Q: The target is 2-oxo-4-hydroxy-4-carboxy-5-ureidoimidazoline decarboxylase from an unclassified Acidisoma, possibly one domain of it.

Target sequence: MTTPEDGSGRQPMAAVNEMPTEEFVEAFSDLCGSGWIAPRLAGQRPFASRHLMLSALTAVVRNAPEEDQKALLACFAAAPSLPKDDAETAKRRSAYEARFGQPFIMAPDGGRSHEAVKAALRARLHATEAEERQTAIDEIVKIIGARLDRLVADGPGGERAA

Starting minibinder: QLSAAEKSKIKRKWLKKLYKKFLKEYKAFLKKNPGASKAEKKKERKKFLRKALKAMRKRSKSGKIGTFTAEDYIYLMSLFEKLKNV

Co-folded model of the target and the binder:
């Protein structure tokens, strides 16, 4: 098990690339909520930077078989950010889940108002099933990406601030 | 001399046996801790997954049937997902 390089709790990129697959799967399985992302991401090593690791993760998720994407979406149902005490919103959430068979997922994108979240729910109810799956996947990638940025240091091969 | 298919079958049988061991231990945890929260249950499942992954590394180092593939890890993870339903 490799210790963080800079004392921030983040893994150095060299450690990410060099750790045994079993350690990688353990370290990164909680990022994703599904059982297939970390094993497939491990197979994409080495990563030249944190940014390229995120790009690889994005590709793993976006290129996954439809059934794996649906399983991933179901995992994120346990923690939706949608306001729960609004009766109109609760009805729309139920309609969304009935239509798409998945939870409504939206990344906590820095200060989005309740009205912006409710507007997104209304708009996404009108999307096709294929379009909405990709929109939900993009939101999940944002969530996982933010988690990754907290776990992996940028560099070496990353840039250092002066 | 074993084929790739025979090695895969042996790996899957061993992984299922490993899962059955931890399933038994997880059921004992639930019986001893009937009020455990979702977070406490998840922490316990993660502990058993960590132990299973360490056992996989030890077996891989033996060299008898080669290394585990991404597919083997995904299989193990799918078995451990079933613990949520126990």
């Amino acid at each position: 098990m490799t210790t963080p390089e800079d004392g921030s709790g983040r893994q150095p990129m060299a450690a990410v690339n060099e750790m045994p697959t079993e350690e990688f799967v353990e370290a990164f399985s909680d990022l994703c909520g599904s059982g297939w992302i970390a094993p497939r991401l491990a197979g994409q090593r080495p990563f030249a930077s944190r940014h390229l690791m995120l790009s690889a993760l994005t590709a793993v998720v976006r290129n996954a078989p439809e059934e794996d994407q649906k399983a991933l979406l179901a995992c994120f149902a346990a923690a939706p950010s949608l306001p729960k005490d609004d009766a109109e919103t609760a009805k729309r959430r139920s309609a969304y889940e009935a239509r798409f068979g998945q939870p409504f997922i939206m990344a906590p994108d820095g200060g989005r108002s309740h009205e912006a979240v409710k507007a997104a729910l209304r708009a996404r109810l009108h999307a096709t099933e294929a379009e909405e799956r990709q929109t939900a996947i993009d939101e999940i990638v944002k969530i996982i990406g933010a988690r990754l940025d907290r776990l992996v240091a940028d560099g070496p091969g990353g840039e250092r601030a002066a | 001399q074993l084929s790739a298919a025979e090695k895969s079958k042996i790996k899957r049988k061993w992984l299922k046996k490993l899962y059955k061991k931890f399933l038994k231990e997880y059921k004992a945890f639930l019986k001893k801790n009937p009020g455990a929260s979702k977070a406490e249950k998840k922490k316990e499942r993660k502990k058993f997954l960590r132990k299973a992954l360490k056992a996989m590394r030890k077996r891989s180092k033996s060299g008898k049937i080669g290394t585990f593939t991404a597919e083997d890890y995904i299989y193990l993870m799918s078995l451990f997902e079933k613990l949520k339903n126990v």

A: All structures and effects on binding described here come from computed models of the complex, not from measurements.

Q: What does Leu15 to Tyr, in the binder's first helix, do?

A: It is predicted to destabilize the complex strongly. Neither side chain makes lasting contact with the target, so the contacts don't explain the loss.

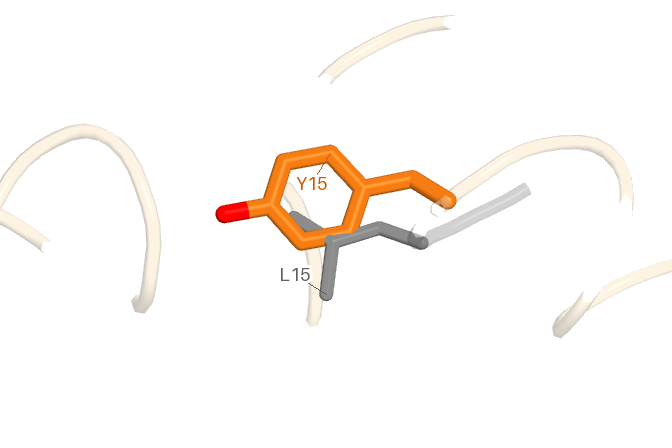
Leu15 to Tyr, with the old side chain gray and the new one orange; target residues, blue in close-ups, are too distant to appear. Dashes in these pictures mark polar contacts in a single prediction; the text follows the consensus of the predictions, so the two can differ.

Q: How about Leu53 to Phe and Arg57 to Leu in the second helix, with Ala70 to Gln in the third?

A: This mutant is predicted to destabilize the complex severely, and cannot be placed reliably. Originally, Leu53 rests on the target's Val25 and Glu26, Arg57 lies against its Pro20 and Glu22 while forming a salt bridge with Glu23, and Ala70 meets its Pro39. Added bulk or lost charge could be responsible.

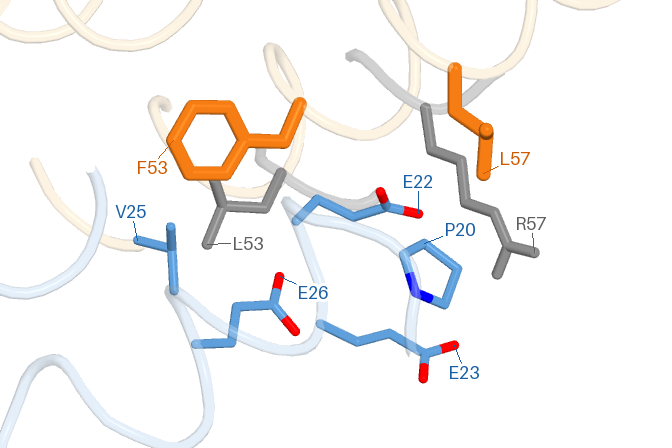
Leu53 to Phe and Arg57 to Leu, with the target's Pro20, Glu22, Glu23, Val25 and Glu26.

Q: And Lys46 to Arg, in the second helix, with Arg57 to His and Ala70 to Ser?

A: Together they are predicted to destabilize the complex. Arg46 keeps the salt bridge to the target's Asp30, and Ser70 adds a hydrogen bond to the backbone of its Pro39. His57 hydrogen-bonds to the target's Glu22 but gives up the Glu23 salt bridge, a plausible cost, though not separable from the other mutations.

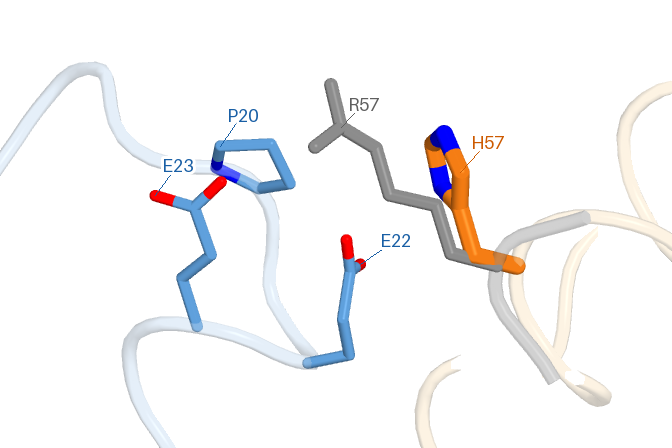
Arg57 to His beside the target's Pro20, Glu22 and Glu23.

Q: What about Glu81 to Met, in the third helix?

A: The complex's predicted stability is essentially unchanged. Glutamate has no steady partner, while methionine reaches the target's Ser34, apparently too small a gain to matter here. The starting design remains the running best.

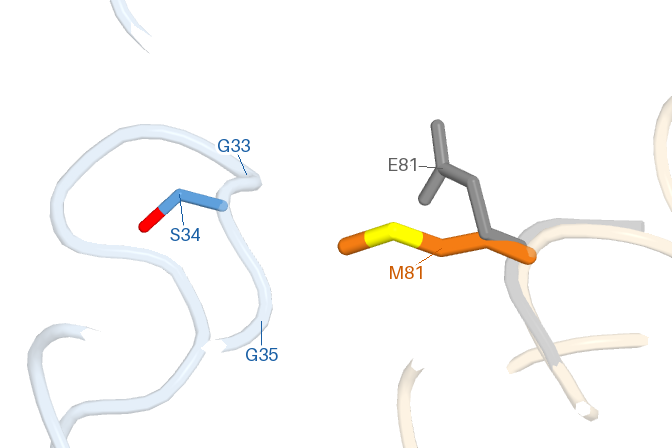
Glu81 to Met near the target's Gly33, Ser34 and Gly35.

Q: Suppose Leu49 to Gln and Leu53 to Tyr, in the second helix, join Ile74 to Trp in the third?

A: They are predicted to destabilize the complex greatly, leaving its arrangement uncertain. Leu49 only grazes the target's Ser29, but Leu53 covers its Val25 and Glu26, and Ile74 sits against its Trp36, Pro39 and Arg40. Large rings may crowd these two sites.

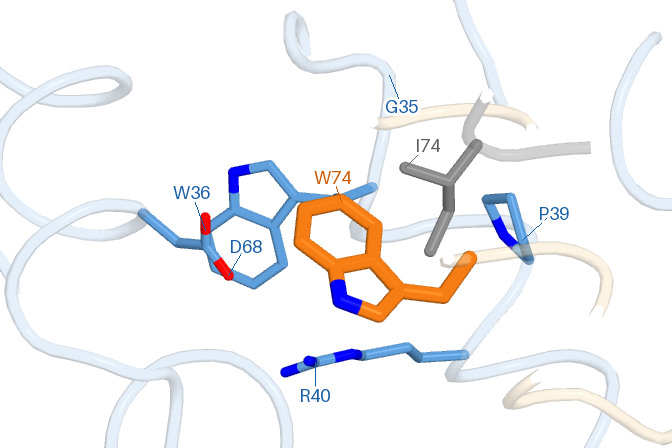
Ile74 to Trp, with the target's Gly35, Trp36, Pro39, Arg40 and Asp68.

Q: What happens with Ile74 to Val?

A: It is predicted to stabilize the complex, and becomes the running best. Valine, one carbon smaller, still meets the target's Trp36, Pro39 and Arg40. The binder's Arg57 gains a salt bridge to Glu22 and its Met77 reaches Val25, while its Ala70 eases off Pro39 and its Tyr73 loses a hydrogen bond to Glu22. The smaller side chain may let the helices settle better.

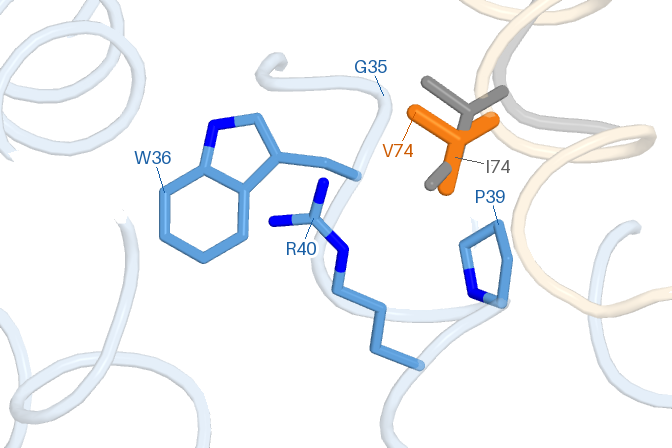
Ile74 to Val against the target's Gly35, Trp36, Pro39 and Arg40.

Q: With Val74 in place, what does Arg57 to Leu do?

A: The mutation is predicted to destabilize the complex. Leucine still touches the target's Glu22, but loses the salt bridge to it and the contact with Pro20. This acidic patch seems to favor a long, positive side chain.

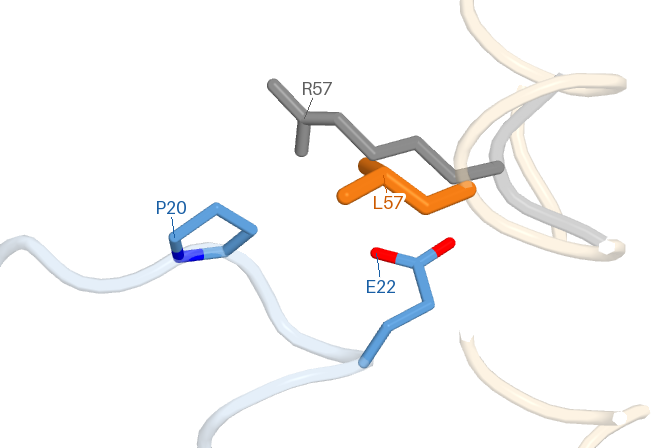
Arg57 to Leu beside the target's Pro20 and Glu22.

Q: How do Glu25 to Asp, in the binder's first helix, and Val74 to Ala and Asn85 to Ala, in its third, fare?

A: The combination is predicted to destabilize the complex. Binder positions 25 and 85 stay clear of the target. Ala74 retains the target's Trp36 but no longer reaches Pro39 or Arg40, so it may be too small, although the other mutations could contribute.

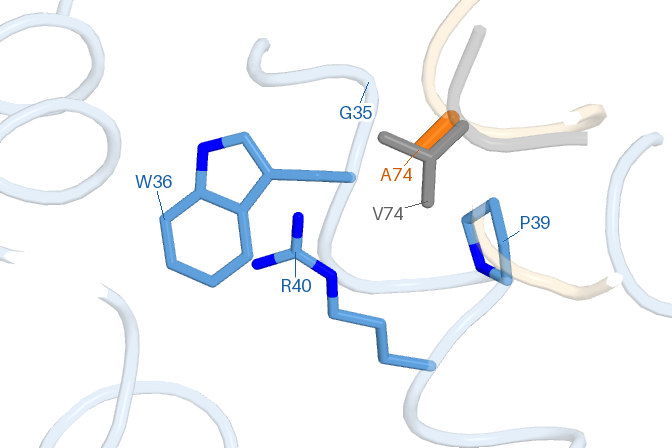
Val74 to Ala, with the target's Gly35, Trp36, Pro39 and Arg40.

Q: And Lys46 to Tyr?

A: That is predicted to destabilize the complex sharply. The salt bridge to the target's Asp30 disappears and the binder shifts, bringing Tyr46 against the target's His126. The binder's Leu53 comes off Val25 and Glu26, and its Tyr73 off Glu22. The lysine's charge probably helps hold the binder in position.

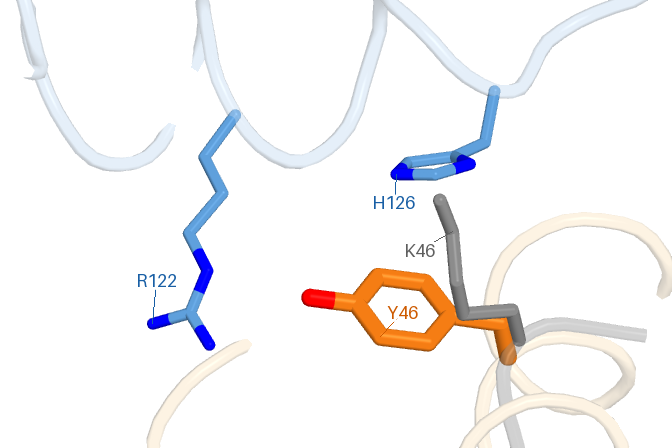
Lys46 to Tyr near the target's Arg122 and His126, with the old binder superimposed on the new pose.

Q: What about Lys42 to His in the second helix, with Ser78 to Asn in the third?

A: The pair is predicted to destabilize the complex. His42 hydrogen-bonds to the target's Asp30, which lysine only brushes, and Asn78 skims its Gly35, where serine has no lasting contact. At the target's Glu22, the binder's Tyr73 regains its hydrogen bond but Arg57 loses its salt bridge, perhaps outweighing the gains.

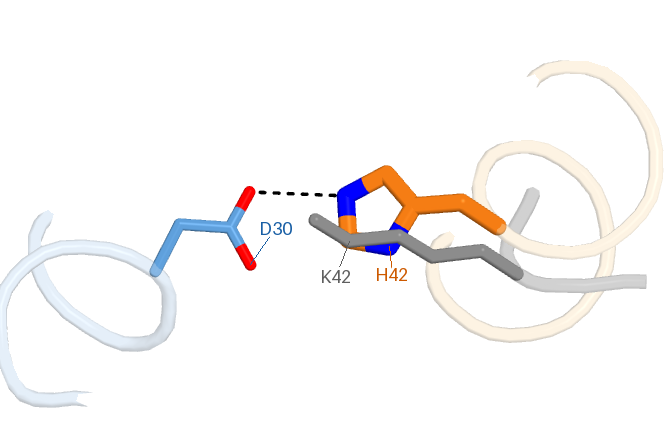
Lys42 to His beside the target's Asp30.

Q: What does Arg57 to Glu do?

A: It is predicted to destabilize the complex heavily. The contact with the target's Pro20 goes, and a negative charge now sits beside its Glu22 in place of a salt bridge. Repulsion would explain why this costs more than neutral leucine does.

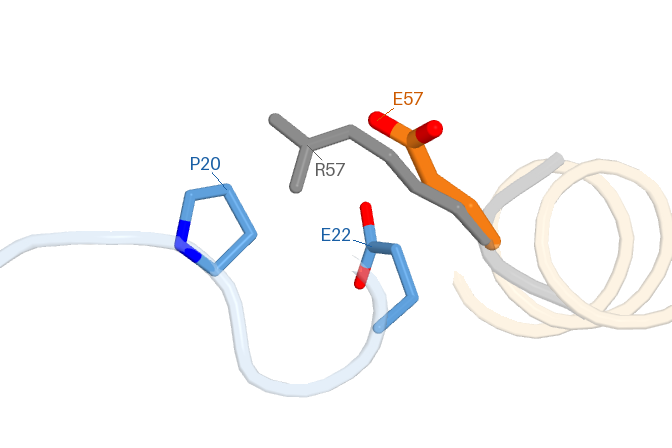
Arg57 to Glu, with the target's Pro20 and Glu22.

Q: How about Lys46 to Arg with Tyr73 to Asn, in the third helix?

A: A large destabilization of the complex is predicted, with no dependable placement of the binder. Tyr73 spans the target's Thr21, Glu22, Val25 and Pro39, a surface that small, polar asparagine could hardly cover. Since Arg46 keeps the bridge to the target's Asp30 in an earlier mutant, the missing ring is the likelier cause.

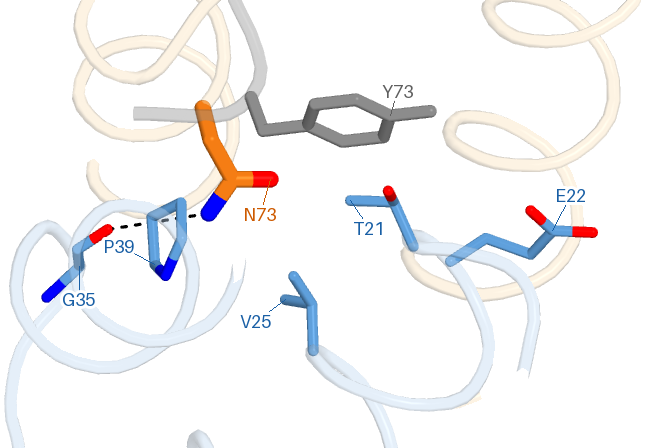
Tyr73 to Asn among the target's Thr21, Glu22, Val25, Gly35 and Pro39.

Q: And Glu71 to Thr, also in the third helix?

A: This is predicted to destabilize the complex. Glutamate forms a salt bridge with the target's Arg40, whereas short, neutral threonine finds no partner. Here the target appears to want a negative charge.

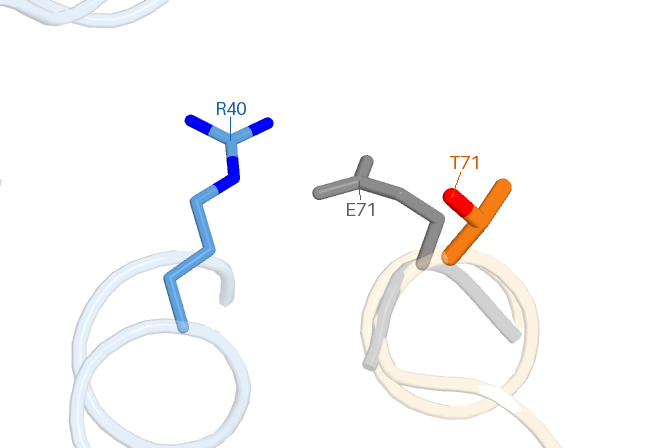
Glu71 to Thr near the target's Arg40.

Q: What comes of Leu53 to Thr?

A: The models predict that it destabilizes the complex drastically, and give no trustworthy pose. In the running best, leucine lies across the target's Glu22, Val25 and Glu26. Threonine is shorter, more polar and less suited to a helix, so it probably cannot supply that hydrophobic cover.

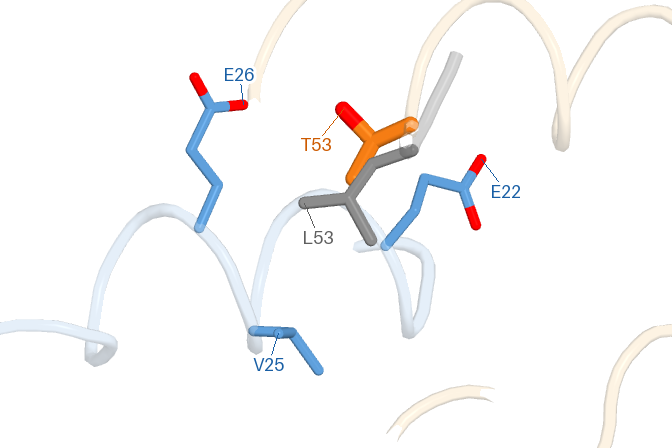
Leu53 to Thr against the target's Glu22, Val25 and Glu26.

Q: What about Lys46 to Met with Glu71 to Gly?

A: They are predicted to destabilize the complex substantially. The salt bridges to the target's Asp30 and Arg40 both vanish, and the binder sits differently, with Met46 against the target's Glu22, Glu23 and Glu26 and Gly71 making no steady contact. Those charge pairs likely help set its orientation.

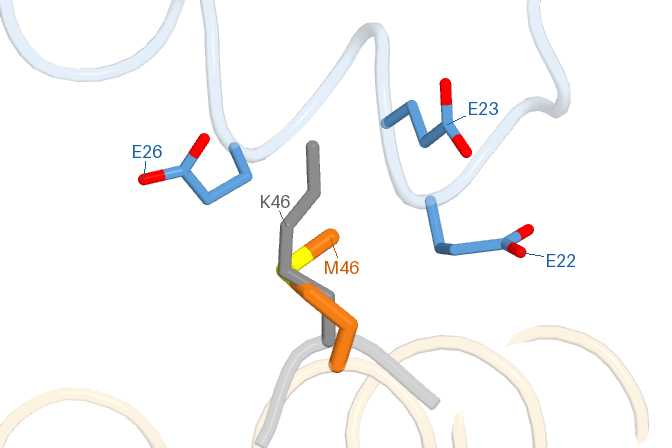
Lys46 to Met by the target's Glu22, Glu23 and Glu26, with the old binder overlaid on the new pose.

Q: And Arg50 to Ile, in the second helix, with Glu71 to Pro and Glu81 to Arg?

A: These are predicted to destabilize the complex profoundly, and the binder's position becomes unclear. Arg50's salt bridge to the target's Glu26 and Glu71's to its Arg40 can no longer form, and proline may distort the helix. Glu81 only skirts the target's Gly33 to Gly35 loop. The individual costs are unknown.

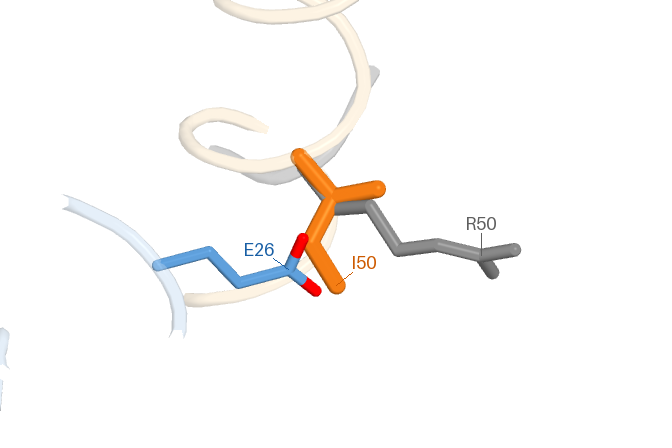
Arg50 to Ile near the target's Glu26, with the mutant superimposed on the earlier design's pose.

Q: How about Lys42 to His, Arg45 to Trp, also in the second helix, and Ala70 to Ile?

A: This mutant is predicted to stabilize the complex, making it the running best. Where alanine just grazes the target's Pro39, Ile70 nestles against Pro39, Arg40, Ala42 and Gly43. His42 again hydrogen-bonds to the target's Asp30, and position 45, previously out of contact, brushes its Ser29. The binder's Lys46 adds hydrogen bonds to Ser29 and the Glu26 backbone, and its Tyr73 bonds to Glu22. Isoleucine's broader hydrophobic contact may drive the gain, but no mutant isolates it.

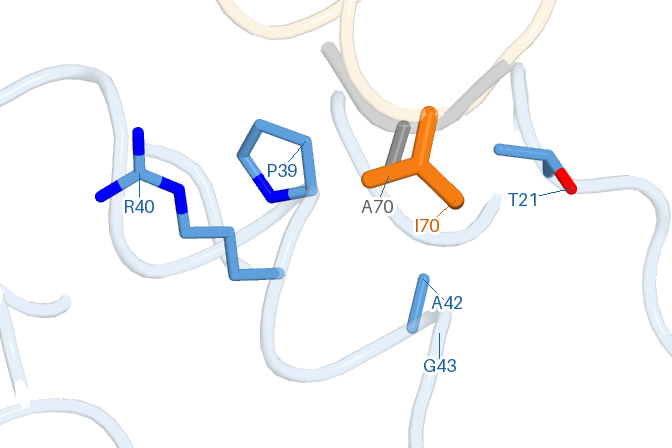
Ala70 to Ile among the target's Thr21, Pro39, Arg40, Ala42 and Gly43.

Q: On that background, what do Glu81 to Met and Val86 to Leu, at the binder's tail, do?

A: They are predicted to stabilize the complex further, and both are kept. Glu81 now touches the target's Gly35, but Met81 extends along Gly33, Ser34 and Gly35. Position 86 stays away from the target. The binder's Lys84 gains a salt bridge to Asp30 and its Lys46 leans on Glu26, while its Met77 leaves Pro39. Met81 alone makes no difference in the starting design, so the gain may depend on the intervening mutations or on Leu86.

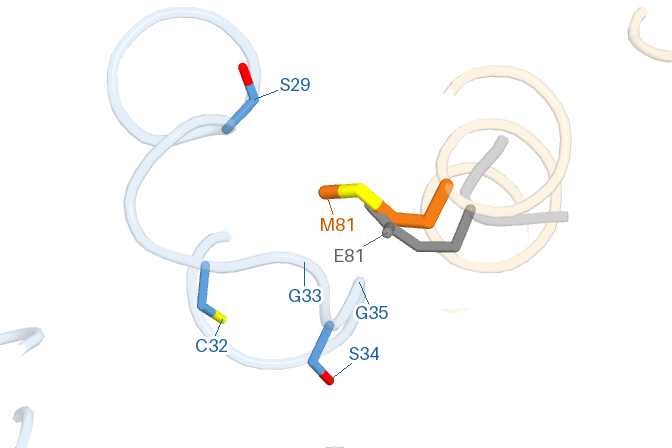
Glu81 to Met, with the target's Ser29, Cys32, Gly33, Ser34 and Gly35.

Q: Which design is best overall?

A: That last mutant, carrying His42, Trp45, Ile70, Val74, Met81 and Leu86. Its complex is confidently modelled and predicted to be far more stable than the starting one.

Final sequence: QLSAAEKSKIKRKWLKKLYKKFLKEYKAFLKKNPGASKAEKHKEWKKFLRKALKAMRKRSKSGKIGTFTIEDYVYLMSLFMKLKNL

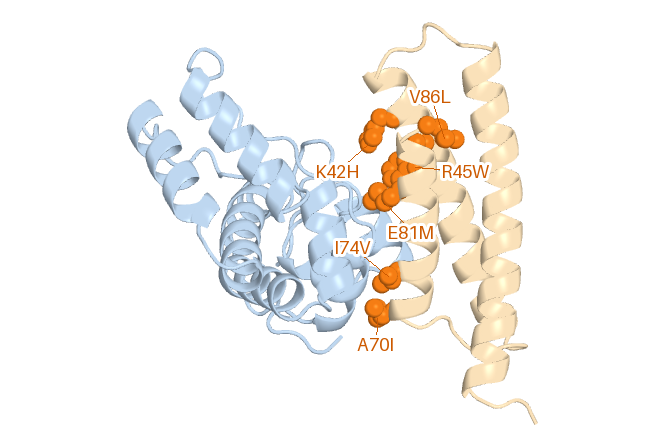
The whole final complex, with the target pale blue, the binder pale orange and side chains that differ from the start as orange spheres.

Q: What does this target want from a binder?

A: The predictions favor matched charges around a hydrophobic center. On the binder's second helix, that means positive Lys46, Arg50 and Arg57 facing the target's Asp30, Glu26 and Glu22/Glu23, respectively, with Leu53 covering its Val25. On the third, negative Glu71 pairs with the target's Arg40, and Lys84 with its Asp30.

Between them, the models favor the binder's aromatic Tyr73 across the target's Val25 and Pro39, and its compact Val74 against Trp36 and Pro39. The binder's Met77 and Met81 cover the target's glycine-rich loop and its Ile70 sits on Pro39, though their separate benefits are unproven.

The predictions argue against removing the charge at binder positions 46, 57 or 71, reversing it at 57, or putting a small polar residue at 53. Less certainly, since other mutations accompany them, they disfavor large rings at 53 or 74, alanine at 74 and asparagine at 73. Even positions away from the interface deserve care, as Leu15 to Tyr shows.